# Mutating a nanobody against a winged helix-turn-helix protein

The surface this nanobody covers is mostly helical. It belongs to a winged helix-turn-helix domain-containing protein from Nocardioides, and it brings together the start of an early helix, the end of a middle helix and one face of a helix near the C-terminus. Small hydrophobic side chains lie there among glutamines and acidic residues.

Target sequence: MPRIARPDLPDVVEQAVEVFGARVRVALLRALNEHGPCTKAELHRLLGGSEANLHTHLMALEQAGVVRADPPRSDESGPVIRRYTVEHGQVEVLLEALGQAVRAPR

Starting nanobody: QVQLQESGGGLVQAGGSLRLSCAASGSTFNILAMGWYRQAPGKLRELVAAITSSGYTVYADSVKGRFTISRDNAKNTVYLQMNSLKAEDTAVYYCNAFKKEGGVSENYWGQGTQVTVSS

This is the structural model for those sequences.
């Protein structure tokens, strides 16, 4: 363990870093903002790259509460095609928290 | 689990004021932000105002200068003071808590309270 505690970033700021700290996650959010609700296949067509990597980051955004799947995830569901949307309010909260943490107060 | 208790909605004339309250109870540790969303018929639920655990506030452009969010940490309660109300503010207002638990973040929602602004 380090001899000192790690930095005291507010938890909301750490969440923002988790959400925005990967290029693929930012690209996914941009694509959803630009095109509206998208399936995973549509996102893959727009962004390219590995389907597995895209899936991993999309699930991370969903777990972080900034993307919602429709229909919602359920252990009962068989294979379904889901459309993903941005939780715009939560994205705005995280962006403002990150901005406050990084730049001087205005 | 977080439970959210809303109060303060109702019918008010345009130009009037209302104050919404939302008390959080249950497992309130690690709430990252609390706030208010609203949903008018046929529209998506939209952020109205939020306050983060660090005290930062966020407002929708349509309410800036008219609405003020505040927090009483001792009571785990947030308030939305709504002044200069307009007909377009008519909606169901939902309290939201954004909480991180076990690496997963979840949104908790209140039952909603109707705000109706008459002309």
């Amino acid at each position: 363990m380090p001899r000192i505690a790690r930095p005291d970033l507010p938890d909301v700021v750490e969440q923002a870093v988790e959400v925005f700290g990967a290029r693929v996650r930012v690209a996914l959010l941009r694509a959803l903002n630009e095109h509206g609700p998208c399936t995973k296949a549509e996102l893959h067509r727009l962004l390219g790259g590995s389907e597995a990597n895209l899936h991993t980051h999309l699930m991370a955004l969903e777990q972080a509460g900034v993307v919602r799947a429709d229909p919602p995830r359920s252990d009962e569901s068989g294979p379904v095609i889901r459309r993903y949307t941005v939780e715009h309010g939560q994205v705005e909260v995280l962006l403002e928290a990150l901005g406050q943490a990084v730049r001087a107060p205005r | 689990q977080v439970q959210l208790q809303e109060s303060g909605g109702g019918l008010v004339q345009a130009g009037g004021s209302l104050r919404l309250s939302c008390a959080a109870s249950g497992s309130t540790f690690n709430i990252l932000a609390m706030g208010w969303y609203r949903q008018a018929p046929g529209k998506l639920r939209e952020l109205v105002a939020a306050i983060t655990s660090s005290g930062y506030t966020v407002y929708a452009d349509s309410v800036k200068g008219r609405f003020t969010i505040s927090r009483d940490n001792a009571k785990n309660t947030v308030y939305l003071q709504m002044n200069s109300l307009k007909a377009e503010d008519t909606a169901v207002y939902y309290c939201n808590a954004f909480k991180k638990e076990g690496g997963v973040s979840e949104n908790y929602w209140g039952q909603g309270t109707q705000v109706t602004v008459s002309s």

All structures and binding effects here are computed, not measured. Numbering runs sequentially along each chain, without an antibody scheme. Each step mutates the reference, meaning the best design so far.

## 1. V104R

Q: The binder's V104, in CDR3, only grazes target Q63. How does V104R alter the interaction?

A: The predicted interaction is enhanced, and this design becomes the reference. R104 rests against Q63, probably thanks to its longer reach, although binder K100 stops packing against target Q15.

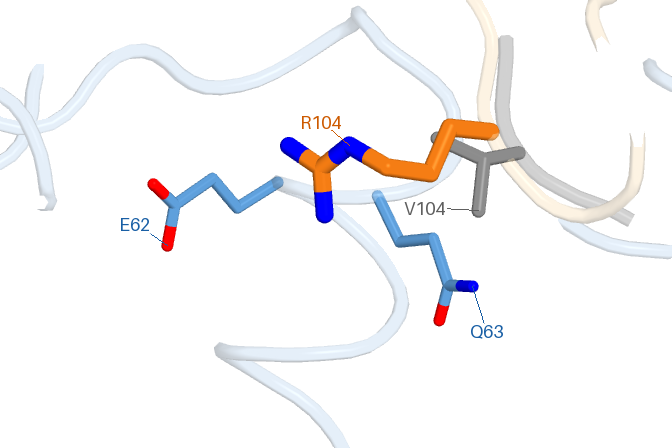
V104R near target E62 and Q63, with the old side chain gray, the new one orange and target residues blue. Throughout, dashed lines are the polar contacts of just the one model drawn; the text counts only contacts that most of the models share.

## 2. S105Q

Q: CDR3's S105 hydrogen-bonds to target Q15, touches A64 and pairs backbone to backbone with Q63. Suppose S105Q is introduced: what happens to binding?

A: It is predicted to weaken, so serine stays. Glutamine keeps these contacts and also packs against Q15, but binder K100 loses its hydrogen bond to that residue. The longer side chain may compete with the lysine.

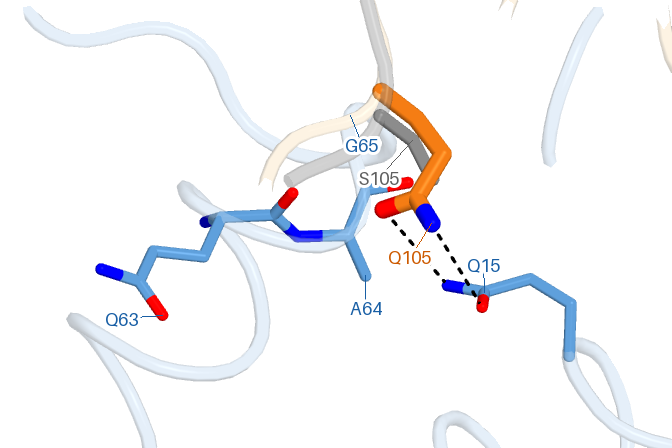
S105Q with target Q15, Q63, A64 and G65.

## 3. S105T

Q: Starting from the same serine, in contact with target Q15, Q63 and A64, what does S105T mean for engagement?

A: Stronger engagement is predicted, and S105T joins V104R in the reference. The contacts are unchanged and do not explain the gain, though branched threonine may steady the paired backbone.

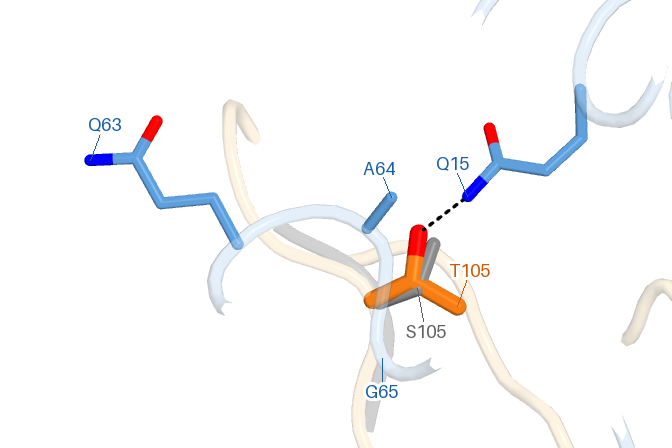
S105T with target Q15, Q63, A64 and G65.

## 4. V58G

Q: V58, in CDR2, leans on target E96. How does V58G change the interaction?

A: The modelled interaction is greatly diminished, and valine stays. Glycine hardly reaches E96, so the likely cost is lost packing, perhaps with a looser backbone.

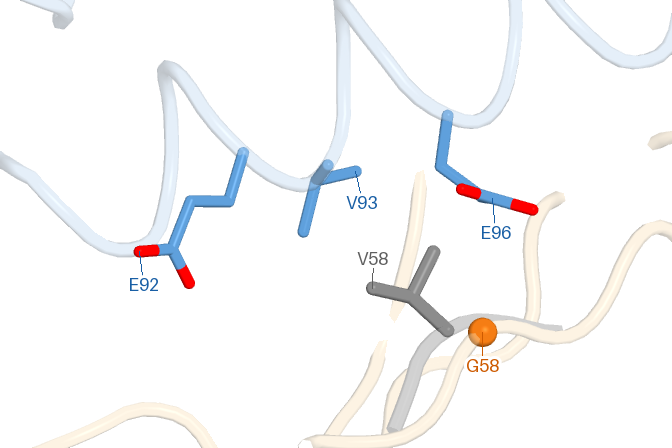
V58G with target E92, V93 and E96.

## 5. L32G

Q: L32, in CDR1, nestles against target D11, V12 and Q15. What would happen to binding with L32G?

A: It is expected to weaken sharply, and the reference stands. The variant cannot be placed reliably on the target, which suggests that leucine helps anchor the binder to the early helix.

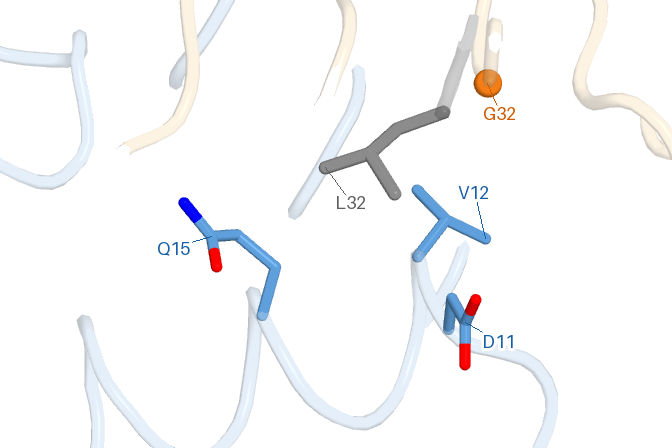
L32G laid onto the earlier design's pose, with target D11, V12 and Q15.

## 6. Y56S

Q: CDR2's Y56 lies across target A97, Q100 and A101. What is the consequence of Y56S for engagement?

A: Little change is predicted, and tyrosine is retained. Serine hydrogen-bonds to Q100, while the backbone of binder T57 loses its bond to that residue. The new polar contact may roughly offset the losses.

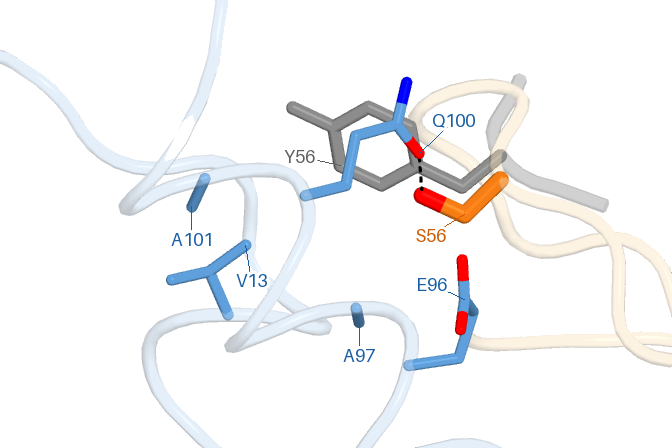
Y56S with target residues including A97, Q100 and A101.

## 7. E106Y

Q: E106, in CDR3, has no lasting contact with the target. How does E106Y affect the interaction?

A: It leaves the computed interaction about the same and is not adopted. Tyrosine finds no steady partner either, probably explaining the tolerance. Binder R104 gains a salt bridge to target E62, without evident benefit.

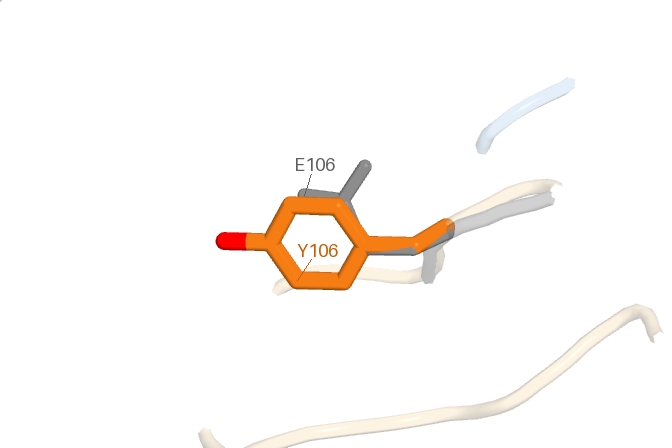
E106Y, with no target residue near enough to draw.

## 8. F98L

Q: CDR3's F98 sits against target G65, Q90 and L94. Suppose F98L is made: how does binding respond?

A: It is predicted to weaken, so phenylalanine stays. Leucine touches only Q90. It is still hydrophobic, but seems too small to span the patch that the ring covers.

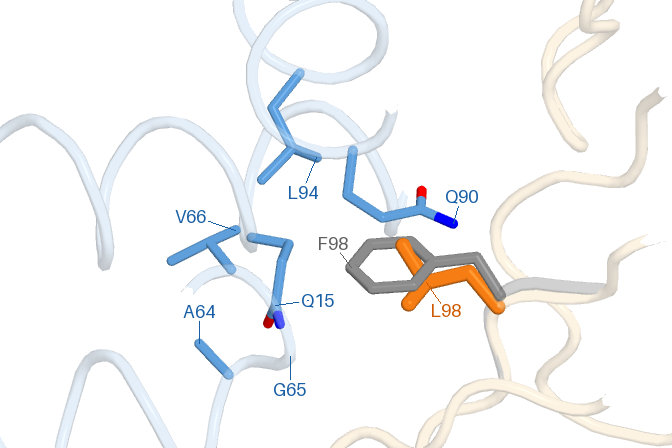
F98L with target residues including G65, Q90 and L94.

## 9. A33L

Q: A33, in CDR1, just brushes target V93. What do you predict for engagement after A33L?

A: Much weaker engagement is computed, and alanine stays. Leucine does pack against V93, but the binder shifts, and its L32 loses target D11, V12 and Q15. The added bulk probably pries that anchor away, outweighing new hydrogen bonds to target G89 and E92.

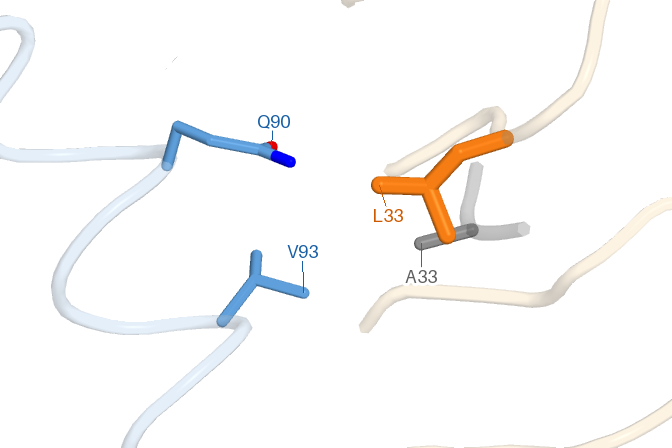
A33L with target Q90 and V93.

## 10. N107D

Q: CDR3's N107 hydrogen-bonds to the target's G65 backbone and to Q90, which it also packs against. How does N107D alter the interaction?

A: The predicted interaction is severely diminished, so asparagine stays. Of those contacts, aspartate keeps only the Q90 hydrogen bond. It lacks the amide's hydrogen-bond donor and puts a negative charge near target E87, and both effects probably hurt.

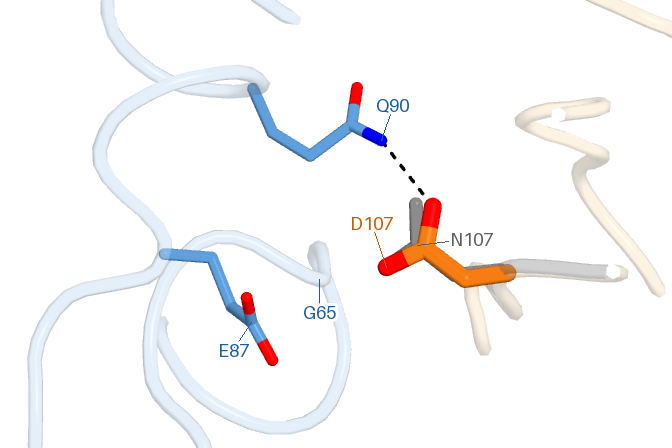
N107D with target G65, E87 and Q90.

## 11. L32F

Q: Suppose L32F puts an aromatic ring where CDR1's leucine meets target D11, V12 and Q15. What happens to binding?

A: Predicted binding falls steeply, and leucine stays. Phenylalanine makes no stable contact, and the binder shifts, losing the links from its Y37, L47 and S54 to target Q90, G89 and P10, respectively. Hydrophobicity alone appears insufficient.

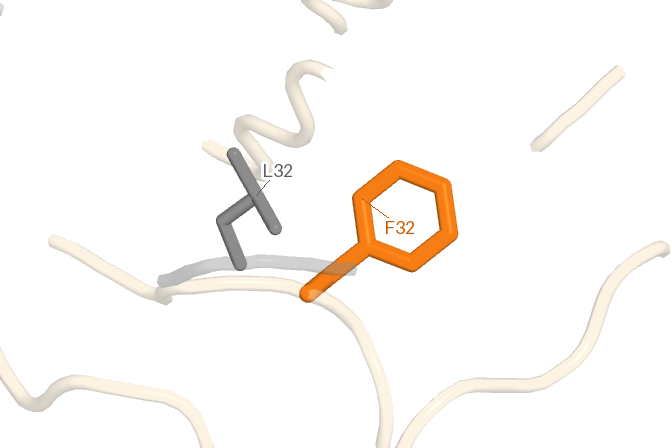
L32F, with the old binder laid onto the new pose.

## 12. L32E

Q: L32E swaps the same leucine, lying against target D11, V12 and Q15, for an acid. What follows for engagement?

A: Far weaker engagement is predicted, and the reference is unchanged. Glutamate finds no steady partner, and a shifted pose breaks the same links as with L32F. Lost hydrophobic packing is a likely cause, possibly compounded by repulsion from D11.

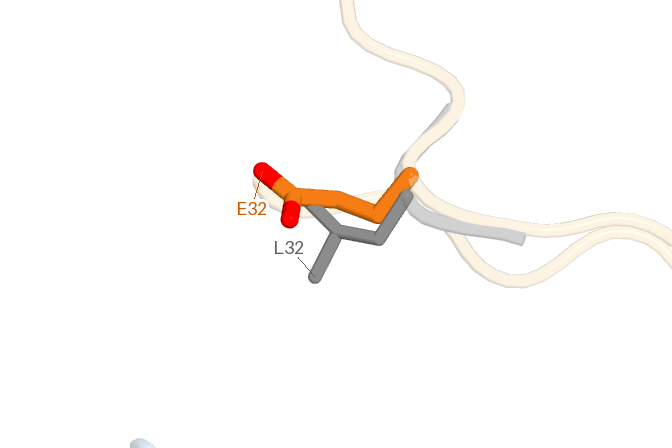
L32E, with the old binder superimposed on the new pose.

## 13. T52D

Q: T52, in CDR2, touches target V12. How does T52D change the interaction?

A: The modelled interaction is diminished, so threonine stays. Aspartate still touches V12 and hydrogen-bonds to the backbone of target D11 and V12, and binder Y37 and S53 also gain contacts. However, binder L32, L47 and S54 lose their packing against target V12, G89 and P10, respectively. The new bonds seem not to repay that loss.

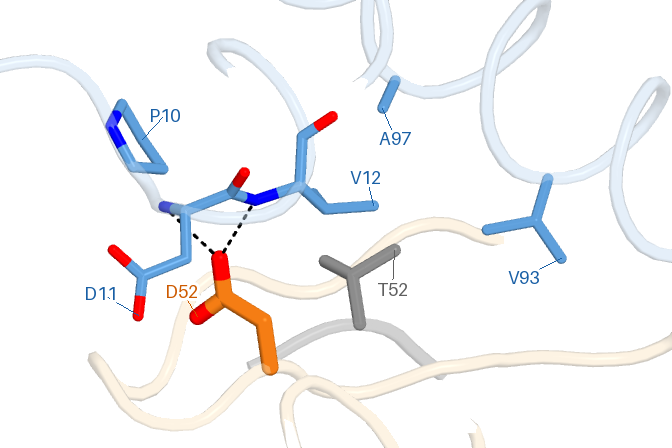
T52D with target residues including P10, D11 and V12.

## 14. A50L

Q: CDR2's A50 makes only glancing contact with target V93. What would A50L do to binding?

A: It is expected to weaken greatly, and alanine stays. The binder adopts a different pose, with L50 against target G89 and E92. The original arrangement probably has no room for leucine.

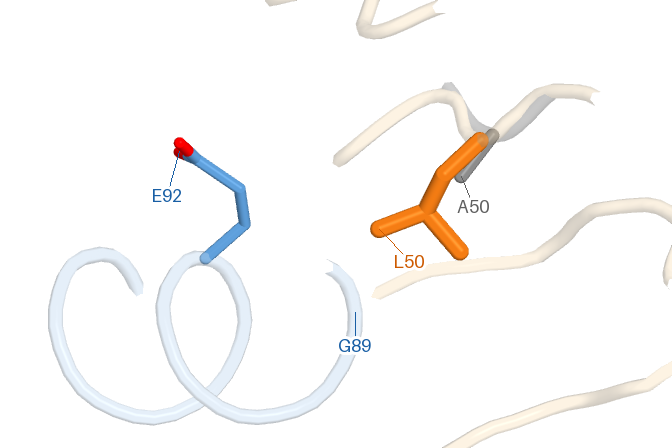
A50L with target G89 and E92, the old binder laid onto the new pose.

## 15. L32K

Q: L32K brings a positive charge to the CDR1 site that contacts target D11, V12 and Q15. What is the consequence for engagement?

A: Weaker engagement is predicted, and leucine stays. Lysine forms no lasting contact, even with acidic D11. The pose shifts, trading contacts at target Q90, G89 and P10 for new ones at G89, E92 and P10. An opposite charge apparently cannot replace leucine's fit.

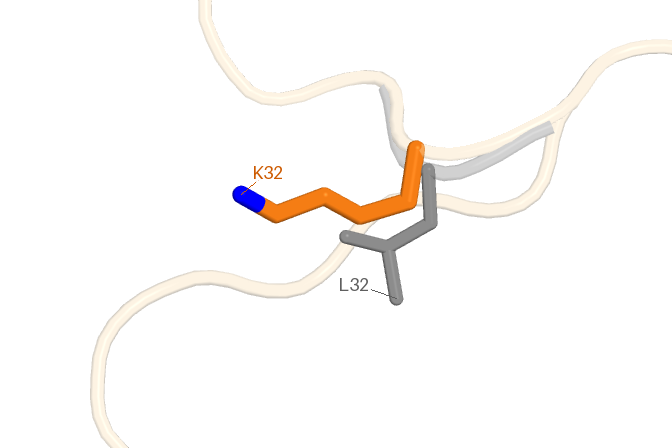
L32K, with the old binder overlaid on the new pose.

## 16. L32V

Q: L32V shortens the CDR1 side chain that covers target D11, V12 and Q15. How does it alter the interaction?

A: The computed interaction is greatly diminished, so the reference stands. Valine keeps D11 and V12 but misses Q15. Leucine's reach may matter, though that loss hardly explains so large a drop.

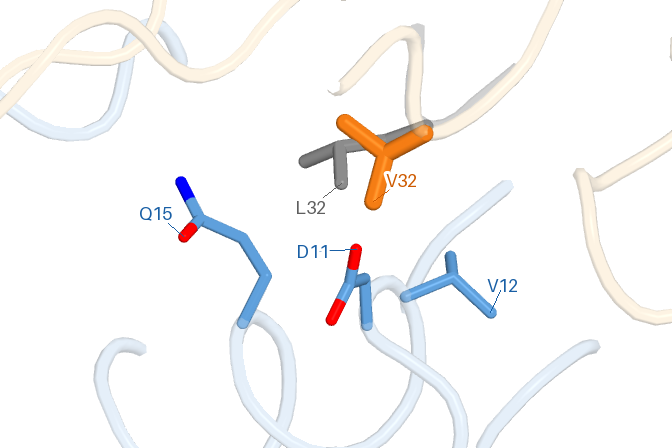
L32V with target D11, V12 and Q15.

## 17. L32A

Q: Suppose L32A leaves just a methyl group where CDR1's leucine touches target D11, V12 and Q15. What happens to binding?

A: It is predicted to weaken, and leucine stays. Alanine, probably too short, holds no steady contact. The shifted binder loses the same links as with L32F but gains hydrogen bonds to target G89 and E92, which may soften the loss here and with lysine.

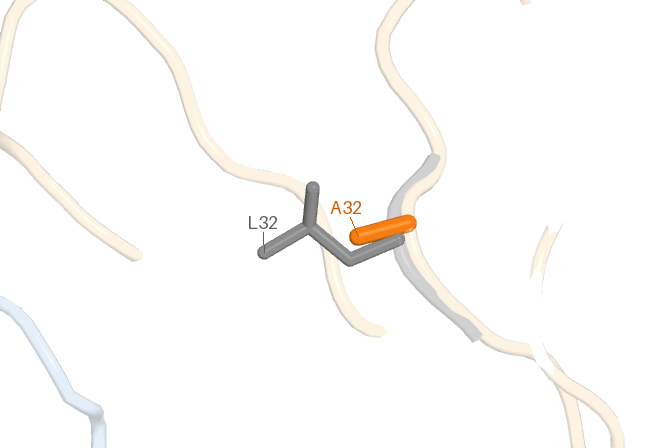
L32A, with the old binder laid onto the new pose.

## What the target wants

The best design is V104R+S105T. It is predicted to bind far better than the start, with moderate confidence in the modelled interface.

Final nanobody: QVQLQESGGGLVQAGGSLRLSCAASGSTFNILAMGWYRQAPGKLRELVAAITSSGYTVYADSVKGRFTISRDNAKNTVYLQMNSLKAEDTAVYYCNAFKKEGGRTENYWGQGTQVTVSS

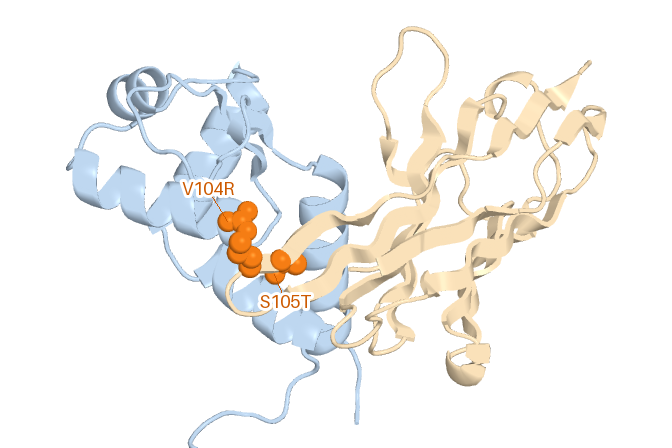
The final complex, with the target pale blue, the binder pale orange and the side chains of V104R+S105T as orange spheres.

The predictions favor closely fitted hydrophobic side chains: binder L32 against target D11, V12 and Q15, binder F98 across target G65, Q90 and L94, and binder V58 against target E96. No replacement tried at position 32 matches leucine.

In CDR3, they favor the long R104 beside target Q63, the compact T105 bonding to target Q15 and Q63, and the neutral amide of N107 linking target G65 and Q90. Binder positions 56 and 106 tolerate the mutations tried.

They argue against bulk at binder A33 and A50, which face target V93, against glutamine at binder position 105, and against aspartate at binder positions 52 and 107. On this surface, a new contact is seldom predicted to help if it displaces existing packing.